The binder, an antibody Fv, covered a mostly helical surface of a bacterial DUF4404 domain-containing protein. Its heavy chain (HC) lay across a mix of polar and hydrophobic side chains, and its light chain (LC) reached a glutamate-rich helix. All structures and outcomes here were computed, and none was measured experimentally.

Target sequence: MIQNTIEKIEERLKKAESLTEENKAELINLLSTLKAEIIELSNTHSEHAESITGFTELSAREATRKEKNPELMKLSLEGLAASVEGFETSHPTLVGVVNRICTALSNLGI

Starting design: VH: EVQLQESGPSLVKPSQTLSLTCSVTGDSNIFDDWSWIRKFPGNKLEYMGYIYFTGYTNYHPSLKSRISITRDTSKNQYYLQLNSVTTEDTATYYCARNFPKYWGQGTSVTVSS VL: DIVLTQSPATLSVTPGDSVSLSCRASQSIYSSLHWYQQKSHESPRLLIKYADTRLSGIPSRFSGSGSGTDFTLSINSVETEDFGMYFCQQDEDEPFTFGGGTKLEIK

Structure prediction before any mutation:
């Protein structure tokens, strides 16, 4: 389930014509790390893993849509950042990769 | 265009606190992340630490007891504080954006009696 | 800490030559290796991300390759503006680290 969702996000990003190769490479590498972290997290915090996955999918969709909606983009990225609050000490890699995904998505097409 | 400018003292005495400011001008993204990196004499670079857009920080373990990276988002400023400096902290200090894609001009700091 | 070893320390060439710069990691960093150029009195400039992905605005004569522990930056037909320092950097594991640099200088 989580793995299938991340793979769909990767395919969306690879097909997005508005993304430079730099942006695609960065996001694909970050998503690979995120997938590993979320799969591990789902063993002990399954609802958090689902929330992180859902906000990642929403944020990627909003970042790559043809007609941008800045307010939905902001809300989706804030939701993604919030989904890892409290994990800073116990899961620093997860928090880091989520923050970096937010940064990368927010800078697409600018 | 976003621009980064470091400012602070160029000379600091041993045992004092080094305080540097990174001033960011131009159109900036509220989801950007910020780093402090220094270059020692002899061209060695050290990644000192960084602050995510969420406010969470990460520091080099060798500096963790004496470094602080903070921000004032209302002023679009990012701060480095390094306590108890020694001559080993003599370096050019850079602030940088997004791990790092963009670098400031750098500011030269000498630690000397 | 992941140690990045760059070689050679200095590379003296004539404009028009093609060169390769090496960066070797003390353990696998997969593709999380990035290349920077720093000319005299300038700030570092990011050239290549994730081993092989050139940033917008970087001349096509720059290319990167490698994965795991061995990485190469190649410059095809060096131009006079290319002389300076080159650093590799990893962000696979904290603390993030830089290599010691390769100085590219005119022969």
């Amino acid at each position: 389930m989580i793995q299938n969702t991340i793979e769909k996000i990767e395919e969306r990003l690879k097909k997005a014509e508005s993304l430079t190769e730099e942006n695609k490479a960065e996001l694909i590498n970050l998503l690979s790390t995120l997938k590993a972290e979320i799969i591990e997290l789902s063993n002990t915090h399954s609802e958090h893993a689902e929330s992180i996955t859902g906000f990642t999918e929403l944020s990627a969709r909003e970042a790559t849509r043809k007609e941008k909606n800045p307010e939905l983009m902001k809300l989706s990225l804030e939701g993604l950042a919030a989904s890892v609050e409290g994990f800073e000490t116990s899961h620093p890699t997860l928090v880091g990769v989520v923050n970096r995904i937010c940064t990368a998505l927010s800078n697409l097409g600018i | 265009e976003v621009q980064l400018q470091e400012s602070g003292p160029s000379l600091v005495k041993p045992s004092q606190t080094l305080s540097l400011t990174c001033s960011v001008t131009g159109d900036s993204n509220i989801f950007d992340d910020w780093s402090w990196i220094r270059k020692f004499p002899g061209n060695k670079l050290e990644y000192m630490g960084y602050i995510y857009f969420t406010g969470y920080t990460n520091y080099h373990p060798s500096l963790k007891s004496r470094i602080s990276i903070t921000r004032d988002t209302s002023k679009n400023q990012y701060y480095l504080q390094l306590n108890s400096v020694t001559t080993e902290d003599t370096a050019t200090y850079y602030c940088a954006r997004n791990f790092p894609k963009y670098w400031g001009q750098g500011t030269s700091v000498t630690v000397s009696s | 800490d992941i140690v990045l070893t760059q070689s050679p320390a200095t590379l003296s060439v004539t404009p028009g030559d093609s060169v390769s710069l090496s960066c070797r990691a003390s353990q696998s960093i997969y593709s999380s290796l990035h290349w920077y150029q720093q000319k005299s009195h300038e700030s570092p400039r990011l050239l290549i991300k994730y081993a092989d992905t050139r940033l917008s605005g970087i001349p096509s004569r720059f290319s990167g390759s490698g994965s795991g522990t061995d990485f190469t930056l190649s410059i095809n037909s060096v131009e006079t503006e290319d002389f300076g320092m080159y650093f590799c950097q990893q962000d696979e594991d904290e603390p993030f680290t830089f290599g010691g640099g390769t100085k590219l200088e005119i022969k």

Residues are numbered sequentially along each chain, not by an antibody convention. Each substitution was made in the best design so far, termed the reference, and compared with it.

## Trial 1: LC T53->Y

The LC T53->Y substitution seemed to hurt predicted binding. In CDR-L2, the threonine had packed against target E21, E22 and A25. Tyrosine kept E21 and A25 but lost E22, against which LC K49 now packed. The compact side chain probably fitted this helix face better, and it was retained.

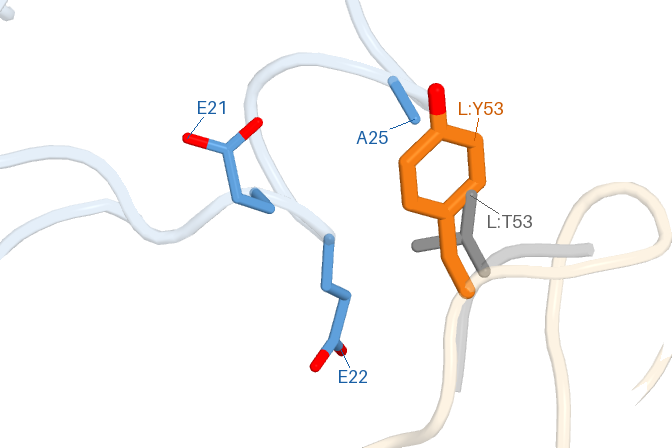
LC T53->Y beside target E21, E22 and A25, with the old side chain in gray, the new one in orange and target residues in blue. Only one of the repeated predictions is pictured each time, with dashes for its possible hydrogen bonds; a bond that most other predictions lack is treated as absent in the text.

## Trial 2: HC Y52->M

HC Y52->M was predicted to destabilize the complex greatly. The CDR-H2 tyrosine had rested on target G96 and N99, whereas the variant could not be placed with confidence. Glycine leaves a helix surface exposed, which a flat ring may cover better than a flexible chain. Y52 stayed.

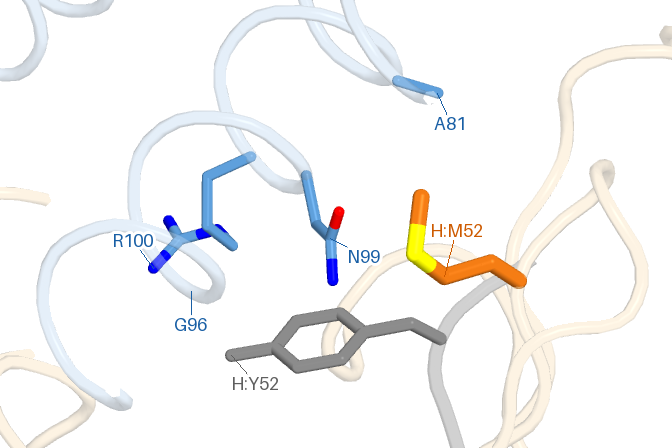
HC Y52->M with target A81, G96, N99 and R100.

## Trial 3: HC N29->I

Modelling suggested that HC N29->I would make the binder far less potent. This CDR-H1 asparagine had hydrogen-bonded to both the side chain and the backbone of target S106. Isoleucine's side chain can form neither bond, which may explain why no reliable binding mode emerged. The substitution was discarded.

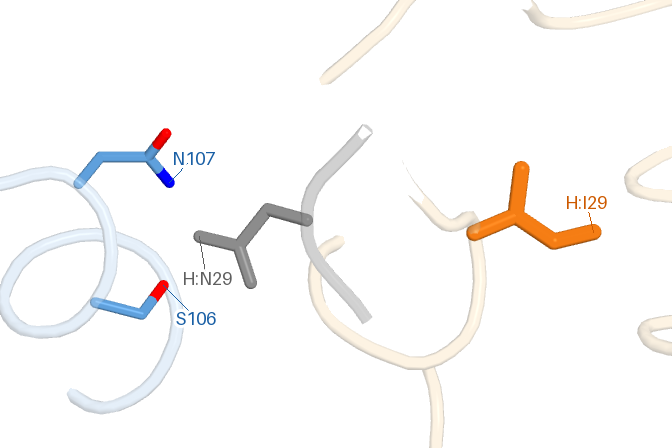
HC N29->I, superimposed on the reference pose, near target S106 and N107.

## Trial 4: HC F53->M

With HC F53->M, computed binding appeared sharply diminished. The CDR-H2 phenylalanine had packed against target A81, N99 and C102, and the variant's position was uncertain. Methionine is also hydrophobic, so the ring's shape and rigidity probably mattered. The reference was unchanged.

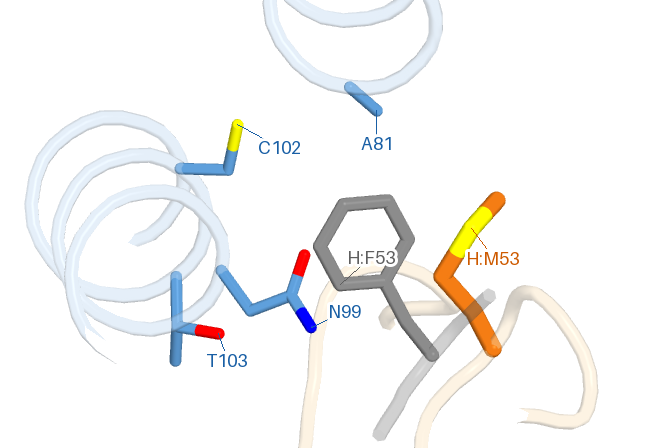
HC F53->M with target A81, N99, C102 and T103.

## Trial 5: HC F53->Y

The HC F53->Y variant was expected to bind worse, though by less than the methionine variant. It too lacked a dependable pose. Tyrosine preserves the ring but adds a hydroxyl, which may have been unwelcome in the largely nonpolar site around target A81 and C102. F53 was kept.

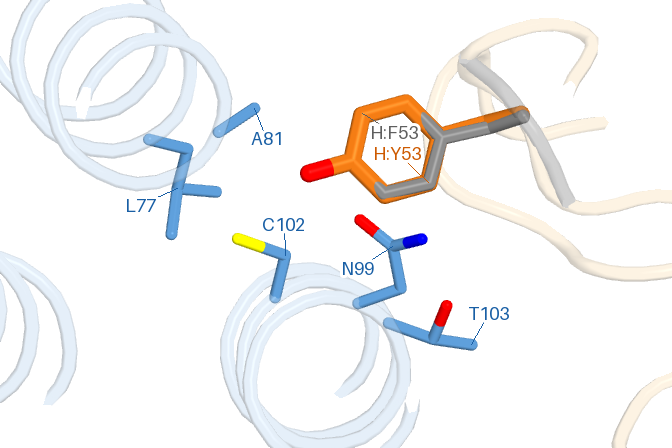
HC F53->Y with target L77, A81, N99, C102 and T103.

## Trial 6: LC Y50->W

LC Y50->W seemed to make little difference to predicted binding. The CDR-L2 tyrosine had lain against target A25, E26 and N29. Tryptophan preserved that packing, reached target L30 and hydrogen-bonded to E26. The added contacts brought no evident benefit, so the reference kept its tyrosine.

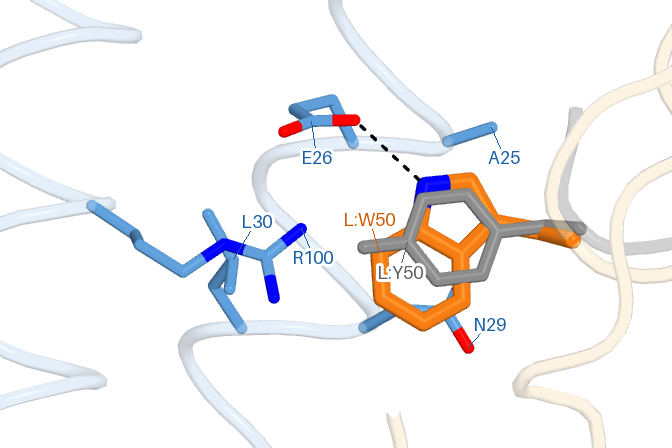
LC Y50->W with target A25, E26, N29, L30 and R100.

## Trial 7: LC D93->A

LC D93->A was computed to stabilize the complex, and the variant became the reference. Neither residue at this CDR-L3 position touched the target consistently, so the contacts did not explain the gain. Removing a charge from an acidic loop may have helped indirectly.

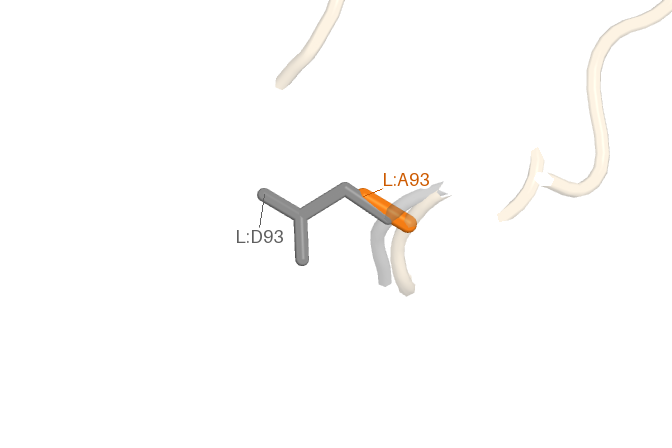
LC D93->A, with no target residue near enough to be drawn.

## Trial 8: HC N98->D

HC N98->D was predicted to render the binder much less potent. Both side chains at this CDR-H3 position only grazed target T103 and N107. However, HC D32 lost its hydrogen bond to N107, and LC T53 its packing on target E22. A new carboxylate near the region served by HC D32 and D33 may have disturbed those interactions. N98 remained.

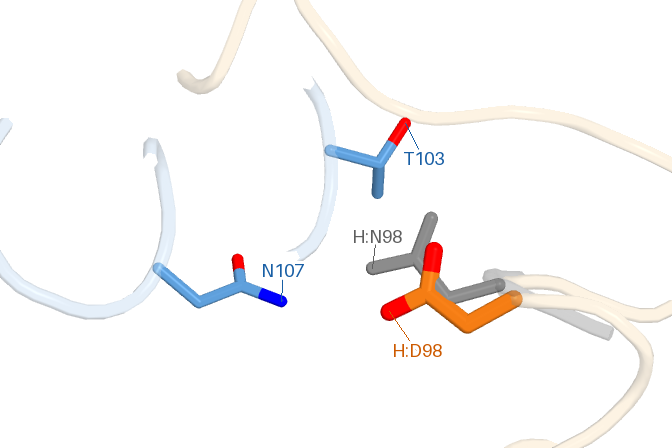
HC N98->D near target T103 and N107.

## Trial 9: LC D91->S

In the presence of LC D91->S, modelled binding appeared diminished. The CDR-L3 aspartate had formed a salt bridge with target R100, which gave way to a backbone hydrogen bond. HC D33 also lost its packing on target T103, and HC T54 its hydrogen bond to target N99. A neutral residue was apparently a poorer partner for the arginine, and D91 was kept.

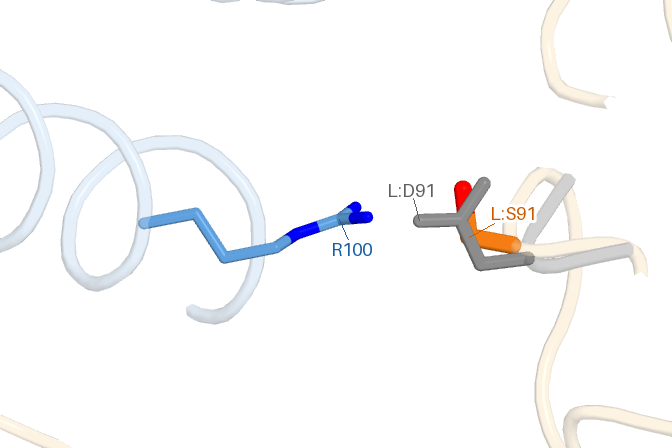
LC D91->S with target R100.

## Trial 10: HC Y52->R

The HC Y52->R variant was predicted to bind far worse, and its docking was unreliable. Arginine replaced the ring over target G96 and N99 with a flexible, positive side chain near target R100. Lost packing and charge repulsion could both have contributed. It was not carried forward.

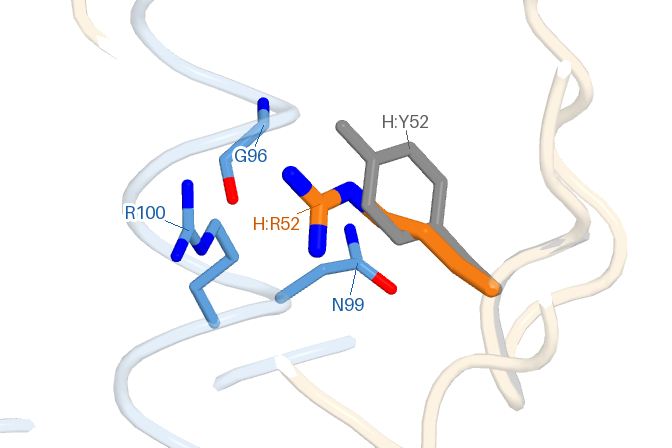
HC Y52->R, overlaid on the reference pose, with target G96, N99 and R100.

## Trial 11: LC D91->G

LC D91->G seemed to weaken computed binding. As with serine, a backbone hydrogen bond replaced the salt bridge to target R100, and HC D33 stopped packing on target T103. New packing of HC N29 on target S106 and of LC K49 on target E22 did not compensate. Both substitutions pointed to the value of the negative charge, which was retained.

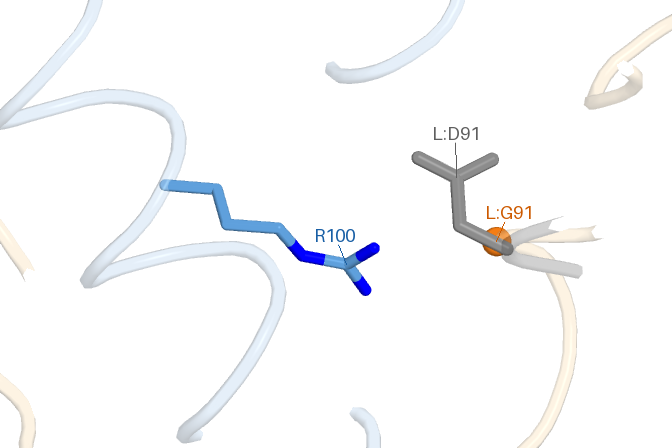
LC D91->G with target R100.

## Trial 12: HC F99->Q

HC F99->Q destabilized the modelled complex. Glutamine still packed against target R100, as the CDR-H3 phenylalanine had, and LC Y50 gained a hydrogen bond to that arginine, but HC D33 lost its packing on target T103. An aromatic face can offer arginine a cation–π interaction that an amide cannot, a possible reason for the decline. F99 stayed.

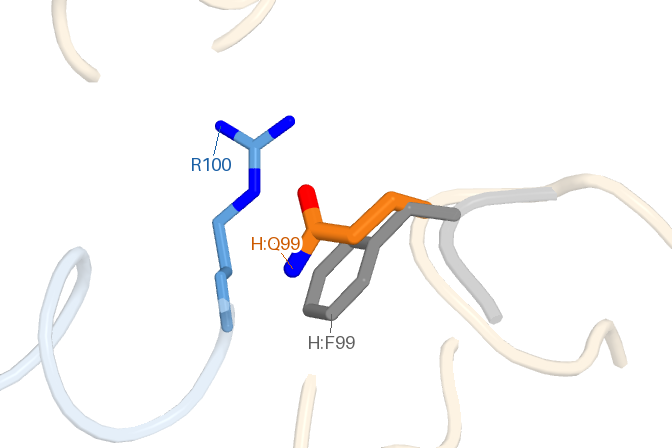
HC F99->Q against target R100.

## Trial 13: HC T54->N

HC T54->N was expected to make the binder more potent, and it entered the reference. Both threonine and asparagine at this CDR-H2 position hydrogen-bonded to target N99. The longer amide may have offered better geometry, although the contacts alone did not distinguish the two.

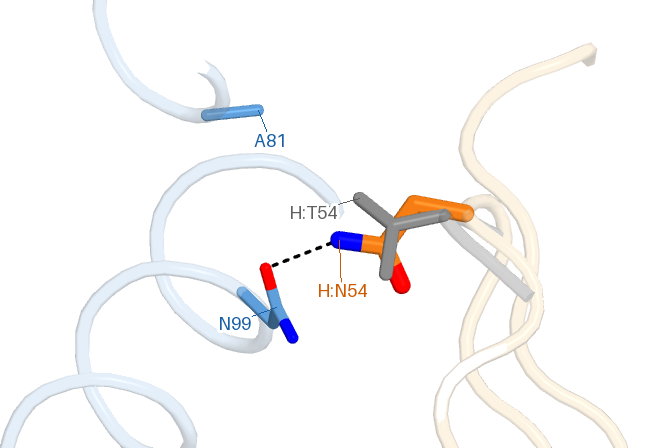
HC T54->N with target A81 and N99.

## Trial 14: HC Y52->W

With HC Y52->W, predicted binding appeared greatly diminished. In the current reference the tyrosine packed only on target N99, whereas tryptophan also covered G96 and R100. However, HC D33 lost its hydrogen bond and packing with target T103. HC D32 now packed on T103 but lost its hydrogen bond to target N107. The larger ring probably displaced these CDR-H1 contacts, and it was rejected.

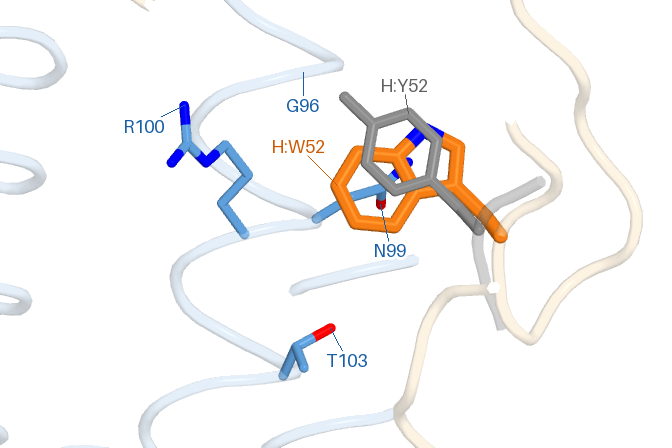
HC Y52->W with target G96, N99, R100 and T103.

## Trial 15: HC D33->N

The HC D33->N variant probably bound worse, according to the prediction. Asparagine kept the CDR-H1 aspartate's hydrogen bond to target T103 but not its packing, while HC F31 gained contact with target C102. A carboxylate may be the stronger acceptor for the threonine hydroxyl. D33 was preserved.

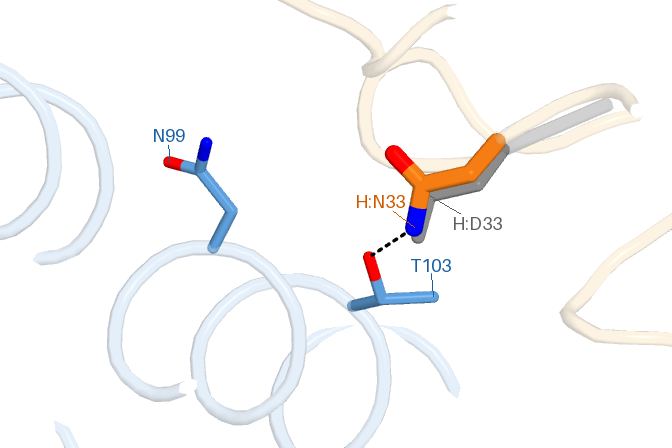
HC D33->N with target N99 and T103.

## Trial 16: LC S31->R

LC S31->R seemed to help predicted binding and was adopted. The CDR-L1 serine had made no persistent target contact, and arginine only brushed target N29. Long-range attraction to that glutamate-rich helix was a plausible cause, although the arginine formed no salt bridge.

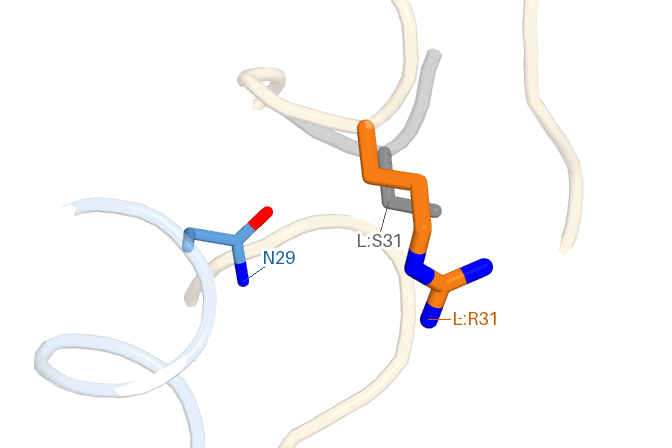
LC S31->R near target N29.

## Trial 17: HC Y52->F

HC Y52->F was predicted to stabilize the complex, and the variant became the reference. Without the hydroxyl, the ring extended its packing from target N99 to G96 and R100. Tryptophan had reached the same residues, but phenylalanine left the hydrogen bonds of HC D32 and D33 intact. Together with the methionine and arginine results, this suggested a site suited to a single nonpolar ring.

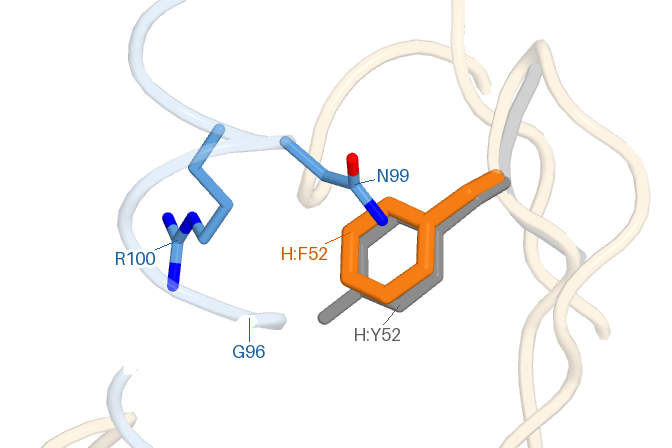
HC Y52->F with target G96, N99 and R100.

## The resulting design

The best design carried HC Y52->F/T54->N and LC S31->R/D93->A. It was predicted to bind far better than the starting design, with a confidently modelled interface.

Final design: VH: EVQLQESGPSLVKPSQTLSLTCSVTGDSNIFDDWSWIRKFPGNKLEYMGYIFFNGYTNYHPSLKSRISITRDTSKNQYYLQLNSVTTEDTATYYCARNFPKYWGQGTSVTVSS VL: DIVLTQSPATLSVTPGDSVSLSCRASQSIYRSLHWYQQKSHESPRLLIKYADTRLSGIPSRFSGSGSGTDFTLSINSVETEDFGMYFCQQDEAEPFTFGGGTKLEIK

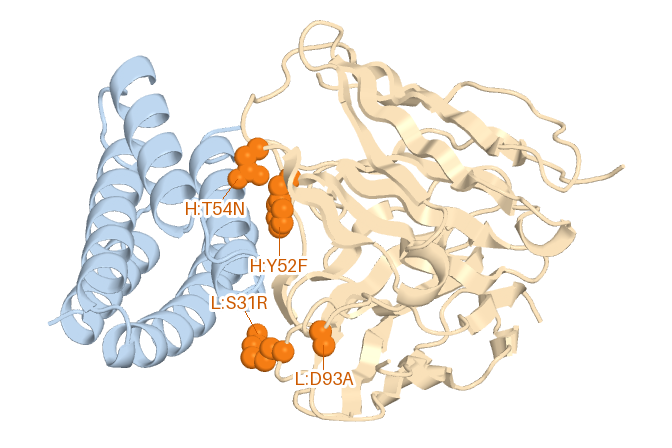
The whole final complex, with the target in pale blue, the binder in pale orange and side chains that differ from the start as orange spheres.

## What the target wants

The predictions favored aromatic packing and well-matched polar groups along the target helix from G96 to N107. Phenylalanine was preferred at HC 52 over target G96, N99 and R100, at HC 53 against target A81 and C102, and at HC 99 against R100. That arginine also favored an acidic partner at LC 91. Among the polar HC residues, N54 paired with target N99, D33 with T103 and N29 with S106. HC D32, bonded to target N107, and HC F31, packed on target K74, L77, E78 and S106, also carried the interface but were never varied.

On the acidic helix, the models retained the salt bridge from LC K49 to target E26, accepted either tyrosine or tryptophan at LC 50 and preferred compact threonine at LC 53. At the periphery, they favored arginine at LC 31 and alanine at LC 93.

The predictions argued against flexible replacements for the HC rings, extra bulk at HC 52 or 53, isoleucine at HC 29, a negative charge at HC 98, and neutralizing HC D33 or LC D91. Additional contacts were no guarantee of better computed binding, particularly when existing hydrogen bonds were lost.